Designing a minibinder for a thioredoxin-like protein

The target is a thioredoxin-like protein from Neocallimastigaceae, a family of anaerobic fungi. Its site comprises a helix near the C-terminus and the neighboring loop and strand.

Target sequence: MLATISTPLLKTTLPRLAVPFAINRLNFAQNFKRFNSSSRIFEATDDTFKKLISGPKDKKVLVDYYANWCGPCKMLAPIMKEIVDEDENKVLVKVNIDECRETAQEQKINSIPTVQLYINGVQKGEFVGARRKSLVEMFINEFSK

Starting binder, 79 residues: GPSRLDRENFRLLVRYHYPGASPRARRRALRRFERLSPAQRRTFRRLLRALVARRYSERALRALRAFMPRNLLGPDFAQ

Folding the sequences together gives this model.
Amino acid sequence: MLATISTPLLKTTLPRLAVPFAINRLNFAQNFKRFNSSSRIFEATDDTFKKLISGPKDKKVLVDYYANWCGPCKMLAPIMKEIVDEDENKVLVKVNIDECRETAQEQKINSIPTVQLYINGVQKGEFVGARRKSLVEMFINEFSK
Amino acid sequence: GPSRLDRENFRLLVRYHYPGASPRARRRALRRFERLSPAQRRTFRRLLRALVARRYSERALRALRAFMPRNLLGPDFAQ
């Protein structure tokens, strides 16, 4: 099962970040644990990757290849999440190259982060390296034409 | 005229280079963008495509930054 979702507490005043170290349950948690705060963000495995990039129909699927040791990947990740959170027609598929070795090899990923755009199972474009949000958005727009 | 995505890319580019621009200044810039000649529009599209290409290009960014004041932005962005 999963984890844990956290629920927001009450809030009248300010929701500060009053989480203890145990991040709760919570907020973070909730959000938190935000790694399922969007039903449109997925962590791929070698077995799920091809299905994830094929659907849903007509949505823009962004694939972010990363590794836990990669600093620029950590800078890009929140940008990708923000872009997808803002638009119900975008999906994020995260691929940890240390865990998805077959996928990384078949896709010839030799530099990270790498971001690919798929629509209906067809790769429309890719870029390498962390980029600021507006540049990622321009990439998506230009290759979605 | 420019497509909806071309207009969105132009707005993103203005936000990237001029994050403090007022909404009025941004609307004026977009109206100038909509009036580009066909040759200027082709140049803009080529530079934008180079900017978003697989590897980042600082040269493409500088070329767009030089193209924009001369052709798109007017006095609100002259500096």

All structures and outcomes here are computed predictions, untested by experiment. Each design alters the template, meaning the best binder so far. Residues numbered above 100 are the target's; the rest are the binder's.

Problem. Loop residue R54 lies against V128, forms a salt bridge with E126, and hydrogen-bonds through its backbone to V128 and R131. Is R54F a predicted gain or loss for binding?

Solution. Seemingly a large loss. No reliable complex emerges. A bulky ring may keep the loop's backbone from meeting the target strand.

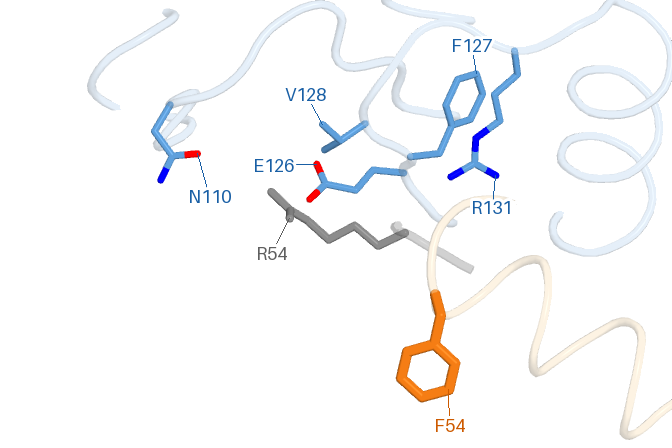
R54F overlaid on the template's pose near E126, V128 and R131, with the old side chain gray, the new orange and target residues blue. The close-ups each come from a single predicted structure, whose polar contacts are dashed; the discussion ignores those that don't recur across predictions.

Problem. L5, in helix 1, rests against N141 and K145. Does L5Q weaken or strengthen the predicted grip?

Solution. It weakens it. Glutamine retains only K145, suggesting that a nonpolar side chain fits this spot better.

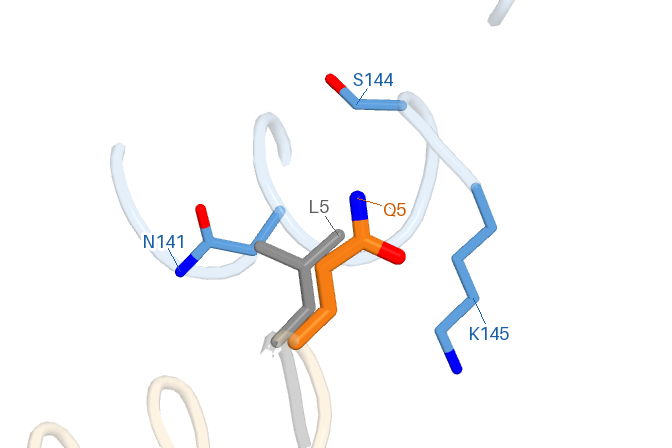
L5Q beside N141 and K145.

Problem. R49, in helix 3, lies along E142 and F143 and pairs with E142's charge. Is R49V expected to improve binding, or is it a liability?

Solution. It's a serious liability, leaving no trustworthy binding arrangement. Valine probably lacks both the reach and the charge this position needs.

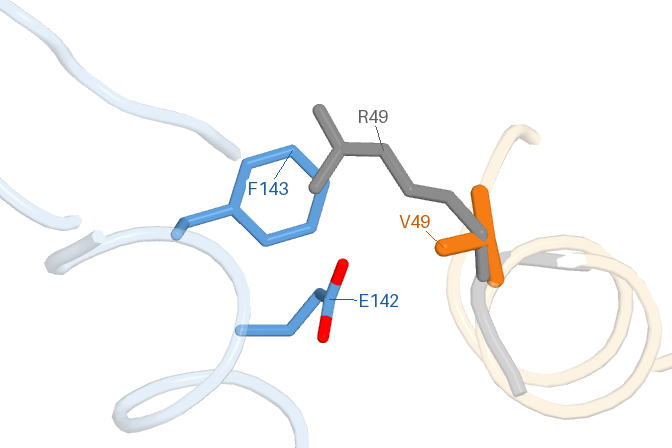
R49V overlaid on the template's pose near E142 and F143.

Problem. N9, in helix 1, contacts M138 and hydrogen-bonds to N141. Would you expect a gain or a loss from N9S?

Solution. A predicted loss. Serine only grazes both residues and is probably too short for the hydrogen bond. L5 also loses N141, and Y56 loses L135.

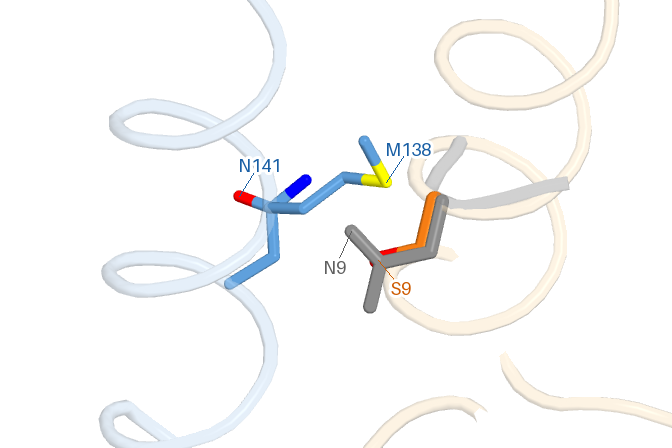
N9S near M138 and N141, with the old binder overlaid on the new pose.

Problem. L13 touches M138, R54 holds the strand, and R55 skims V128 and R131. Do L13A, R54W and R55N together loosen or tighten the modelled grip?

Solution. They loosen it. N55 hydrogen-bonds to R131, but A13 scarcely reaches M138 and W54 has no lasting contact. Losing the strand pairing may matter, though no change is isolated.

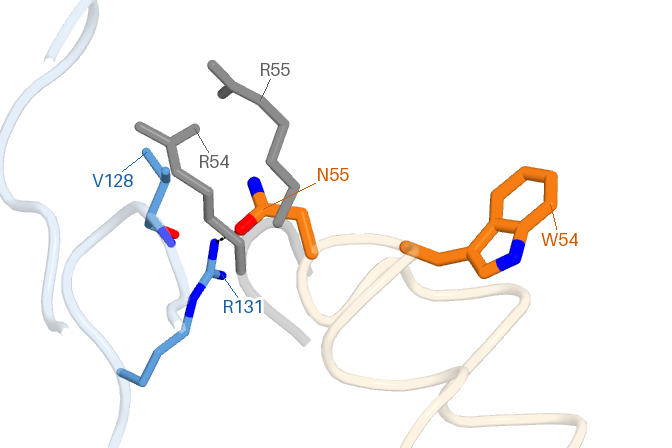
R54W and R55N near V128 and R131, with the old binder overlaid on the new pose.

Problem. D6 pairs with K145 near the like-charged E142, L51 meets L135, and R54 pairs with E126. Do D6E, L51Q and R54K help predicted binding, or hurt it?

Solution. They hurt it. K54 preserves arginine's contacts and Q51 still meets L135, but E6 disengages. The lost salt bridge, or a polar group beside leucine, could be responsible.

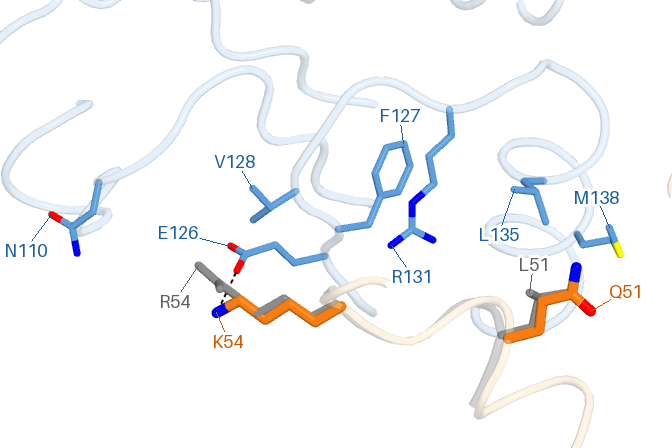
R54K and L51Q near E126, V128, R131 and L135.

Problem. Loop residue R55 only brushes V128 and R131. Is R55F a computed gain or loss?

Solution. Seemingly a heavy loss, with no dependable placement on the target. Arginine's faint contacts do not explain this.

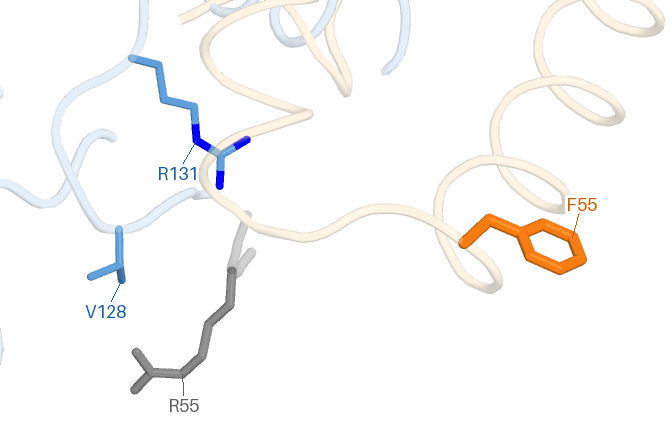
R55F overlaid on the template's pose near V128 and R131.

Problem. Y16 lies against R132, S134 and L135, while R49 and R54 pair with E142 and E126. Do Y16F, R49K and R54Q weaken or strengthen the predicted grip?

Solution. They weaken it greatly, and the complex becomes uncertain. A hydroxyl and both arginine head groups disappear at once, so the cause is unresolved.

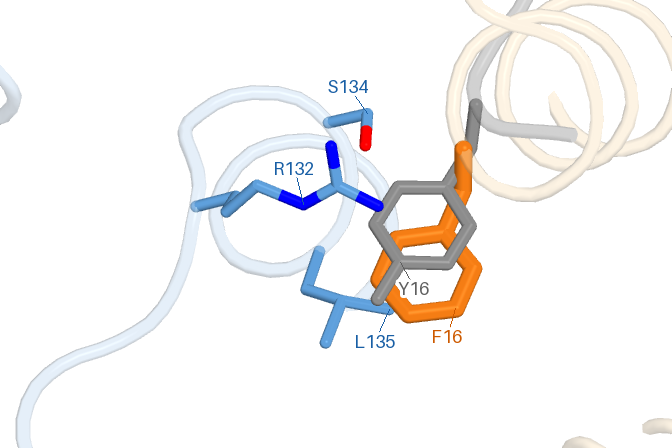
Y16F near R132, S134 and L135.

Problem. R54 offers a side-chain salt bridge to E126 and backbone bonds to V128 and R131. Is R54G expected to improve binding, or is it a liability?

Solution. It improves predicted binding and becomes the template. The salt bridge goes, but glycine keeps the backbone bonds and adds one to E126's backbone. A53 now meets F143, and V52 takes over its bond to R131. Glycine's smallness and flexibility probably let the loop settle against the strand.

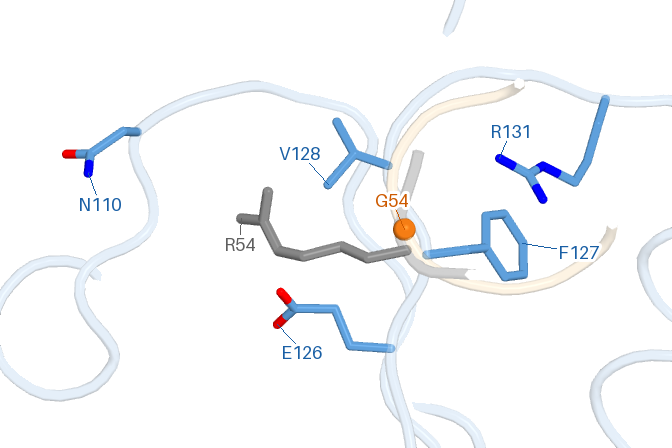
R54G near E126, V128 and R131.

Problem. E8 grazes N141, while V14 in helix 1 and L61 in helix 4 make no lasting target contact. Are E8Q, V14L and L61D a gain or a loss?

Solution. A predicted gain, and all three enter the template. Q8 hydrogen-bonds to N141, and N9 gains a bond to M138's backbone. A neutral amide may suit this polar edge, but the other changes could contribute.

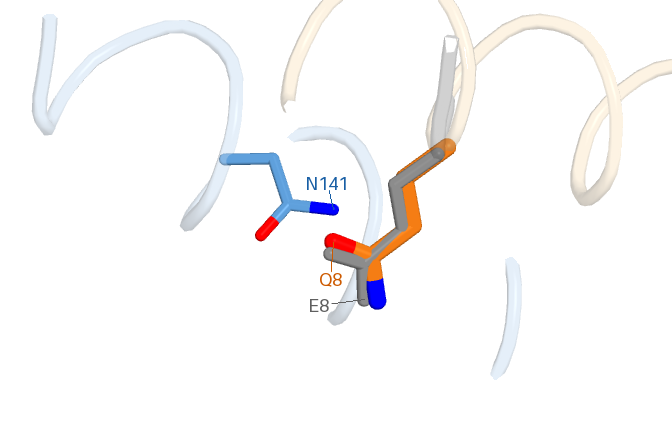
E8Q beside N141.

Problem. L5 contacts N141 and K145, L51 contacts L135, and V52 sits against M138 and F139. Do L5F, L51Q and V52I weaken or strengthen the modelled grip?

Solution. They weaken it sharply. I52 additionally reaches E142 and F143, and F5 and Q51 gain backbone hydrogen bonds, but N9 loses its bond to M138. Larger side chains may displace the helices; more contact need not mean a better fit.

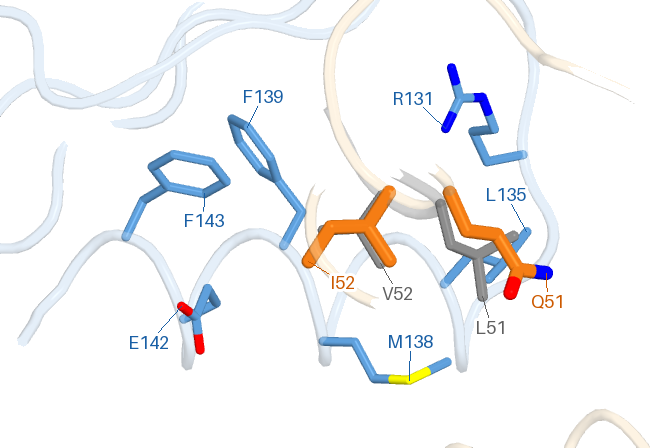
V52I and L51Q near R131, L135, M138 and F139.

Problem. D6 pairs with K145, V52 meets M138 and F139, and Y56 skims V128 and R131. Do D6E, V52A and Y56L help predicted binding, or hurt it?

Solution. They hurt it badly. E6 and L56 have no steady partners, A52 loses F139, N9 leaves M138, and R45 loses its salt bridge to E142. Alanine may underfill the hydrophobic patch, though its share is unknown.

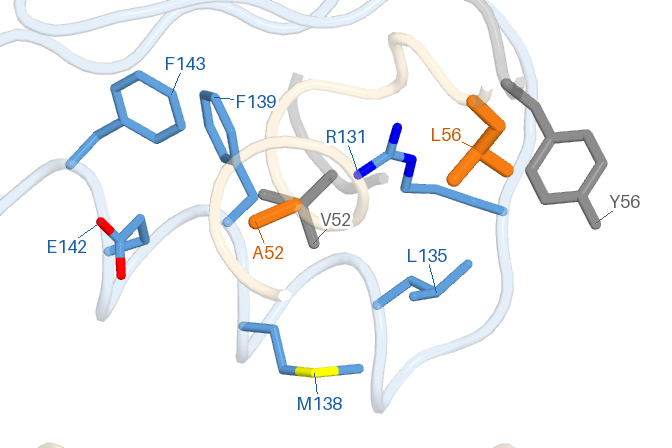
V52A and Y56L near R131, M138 and F139.

Problem. L12 touches E137 and M138, A53 touches F143, and R55 now rests on V128. Are L12A, A53R and R55P a computed gain or loss?

Solution. Seemingly a loss. R53 keeps F143, but A12 loses E137, P55 only brushes V128 and R131, and N9's bond to M138 disappears. Thinner packing or a stiffer loop could explain it.

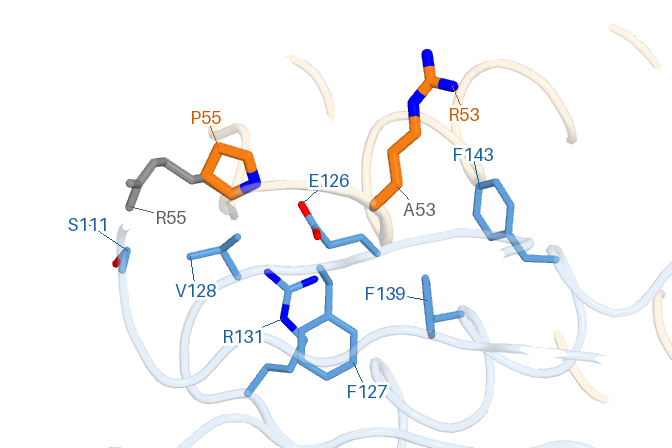
A53R and R55P near V128, R131 and F143.

Problem. R45, in helix 3, pairs with E142 but sits near the positive K145. Does R45E weaken or strengthen the predicted grip?

Solution. Neither; it is essentially unchanged, and the template keeps R45. E45 hardly contacts E142, and L5 loses K145. Perhaps arginine's attraction and repulsion roughly cancel.

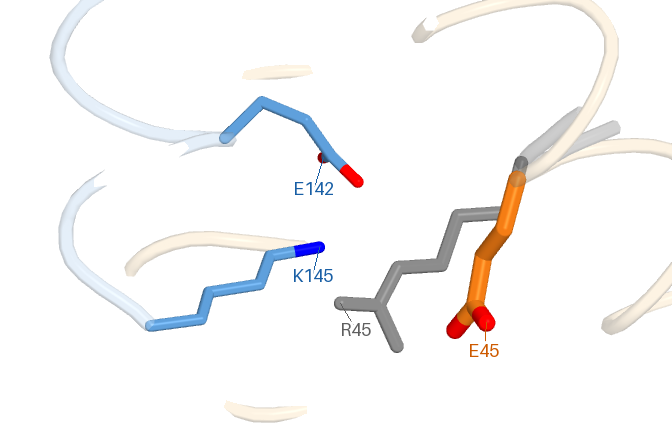
R45E near E142 and K145.

Problem. R55 rests on V128, while A63 and P69 in helix 4 have no steady target partners. Are R55D, A63R and P69R expected to improve binding, or are they a liability?

Solution. They improve predicted binding and join the template. D55 only skims V128 and R131, both arginines stay unengaged, and Y16 gains S134. Aspartate might complement R131's charge, but the contacts offer no clear explanation.

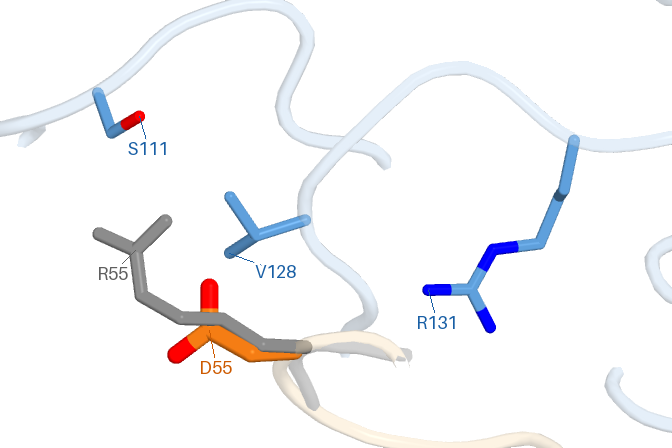
R55D near V128 and R131.

Problem. Q8 now just grazes N141, G54 bonds to the strand, and D55 skims V128 and R131. Are Q8E, G54R and D55P a gain or a loss?

Solution. A large predicted loss. E8 still grazes N141 and P55 meets R131 and L135, but R54 loses the strand, L51 loses L135, and A53 loses F143. Arginine once paired with this strand, so the adjacent proline may help distort the loop.

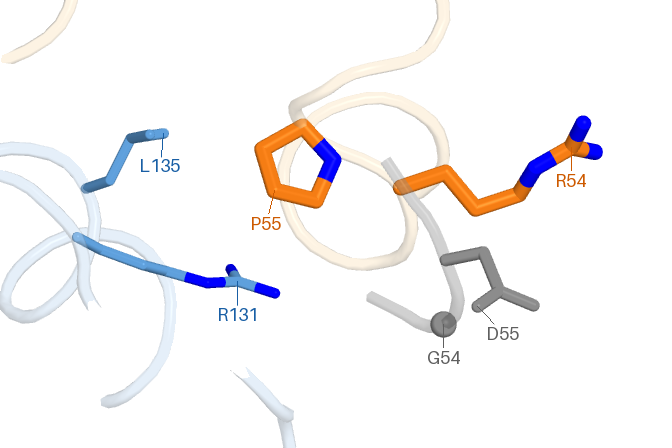
G54R and D55P near R131 and L135, with the old binder overlaid on the new pose.

Problem. L5 contacts N141 and K145, G54 bonds to E126, V128 and R131, and L73 in helix 4 has no lasting contact. Do L5E, G54H and L73V loosen or tighten the modelled grip?

Solution. They loosen it. H54 retains the backbone bonds and V73 stays unengaged, while E5 scarcely reaches its neighbors. This echoes L5Q, making position 5 a plausible cause.

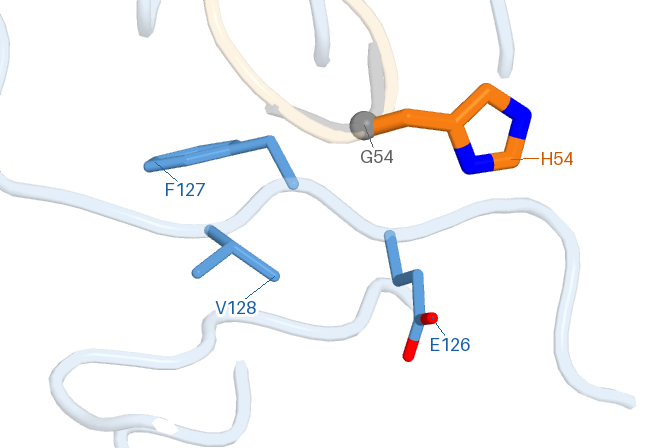
G54H beside E126, F127 and V128.

The best design carries E8Q, V14L, R54G, R55D, L61D, A63R and P69R. It is predicted to bind far better than the start, with a confidently modelled interface.

Final sequence: GPSRLDRQNFRLLLRYHYPGASPRARRRALRRFERLSPAQRRTFRRLLRALVAGDYSERADRRLRAFMRRNLLGPDFAQ

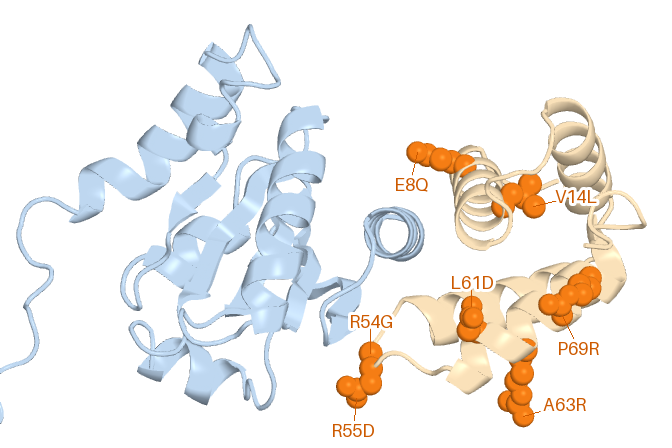
The final complex, with the target pale blue, the binder pale orange and side chains differing from the start as orange spheres.

The predictions favor glycine at binder position 54, with its backbone bonded to E126, V128 and R131. They favor nonpolar coverage of L135, M138, F139 and F143 by L12, L13, Y16, L51, V52 and A53, though these were changed only in groups. Along the target helix, they favor leucine at 5, asparagine at 9 to hydrogen-bond with N141 and M138, and long, positive arginine at 49 against E142. D6 pairs with K145 and seems worth keeping, while position 45 tolerates either charge.

They disfavor phenylalanine at 54 or 55, polar replacements at 5, and short side chains at 9 or 49. On evidence from combined changes alone, they also caution against proline at 55, glutamate at 6, glutamine at 51 and resizing V52.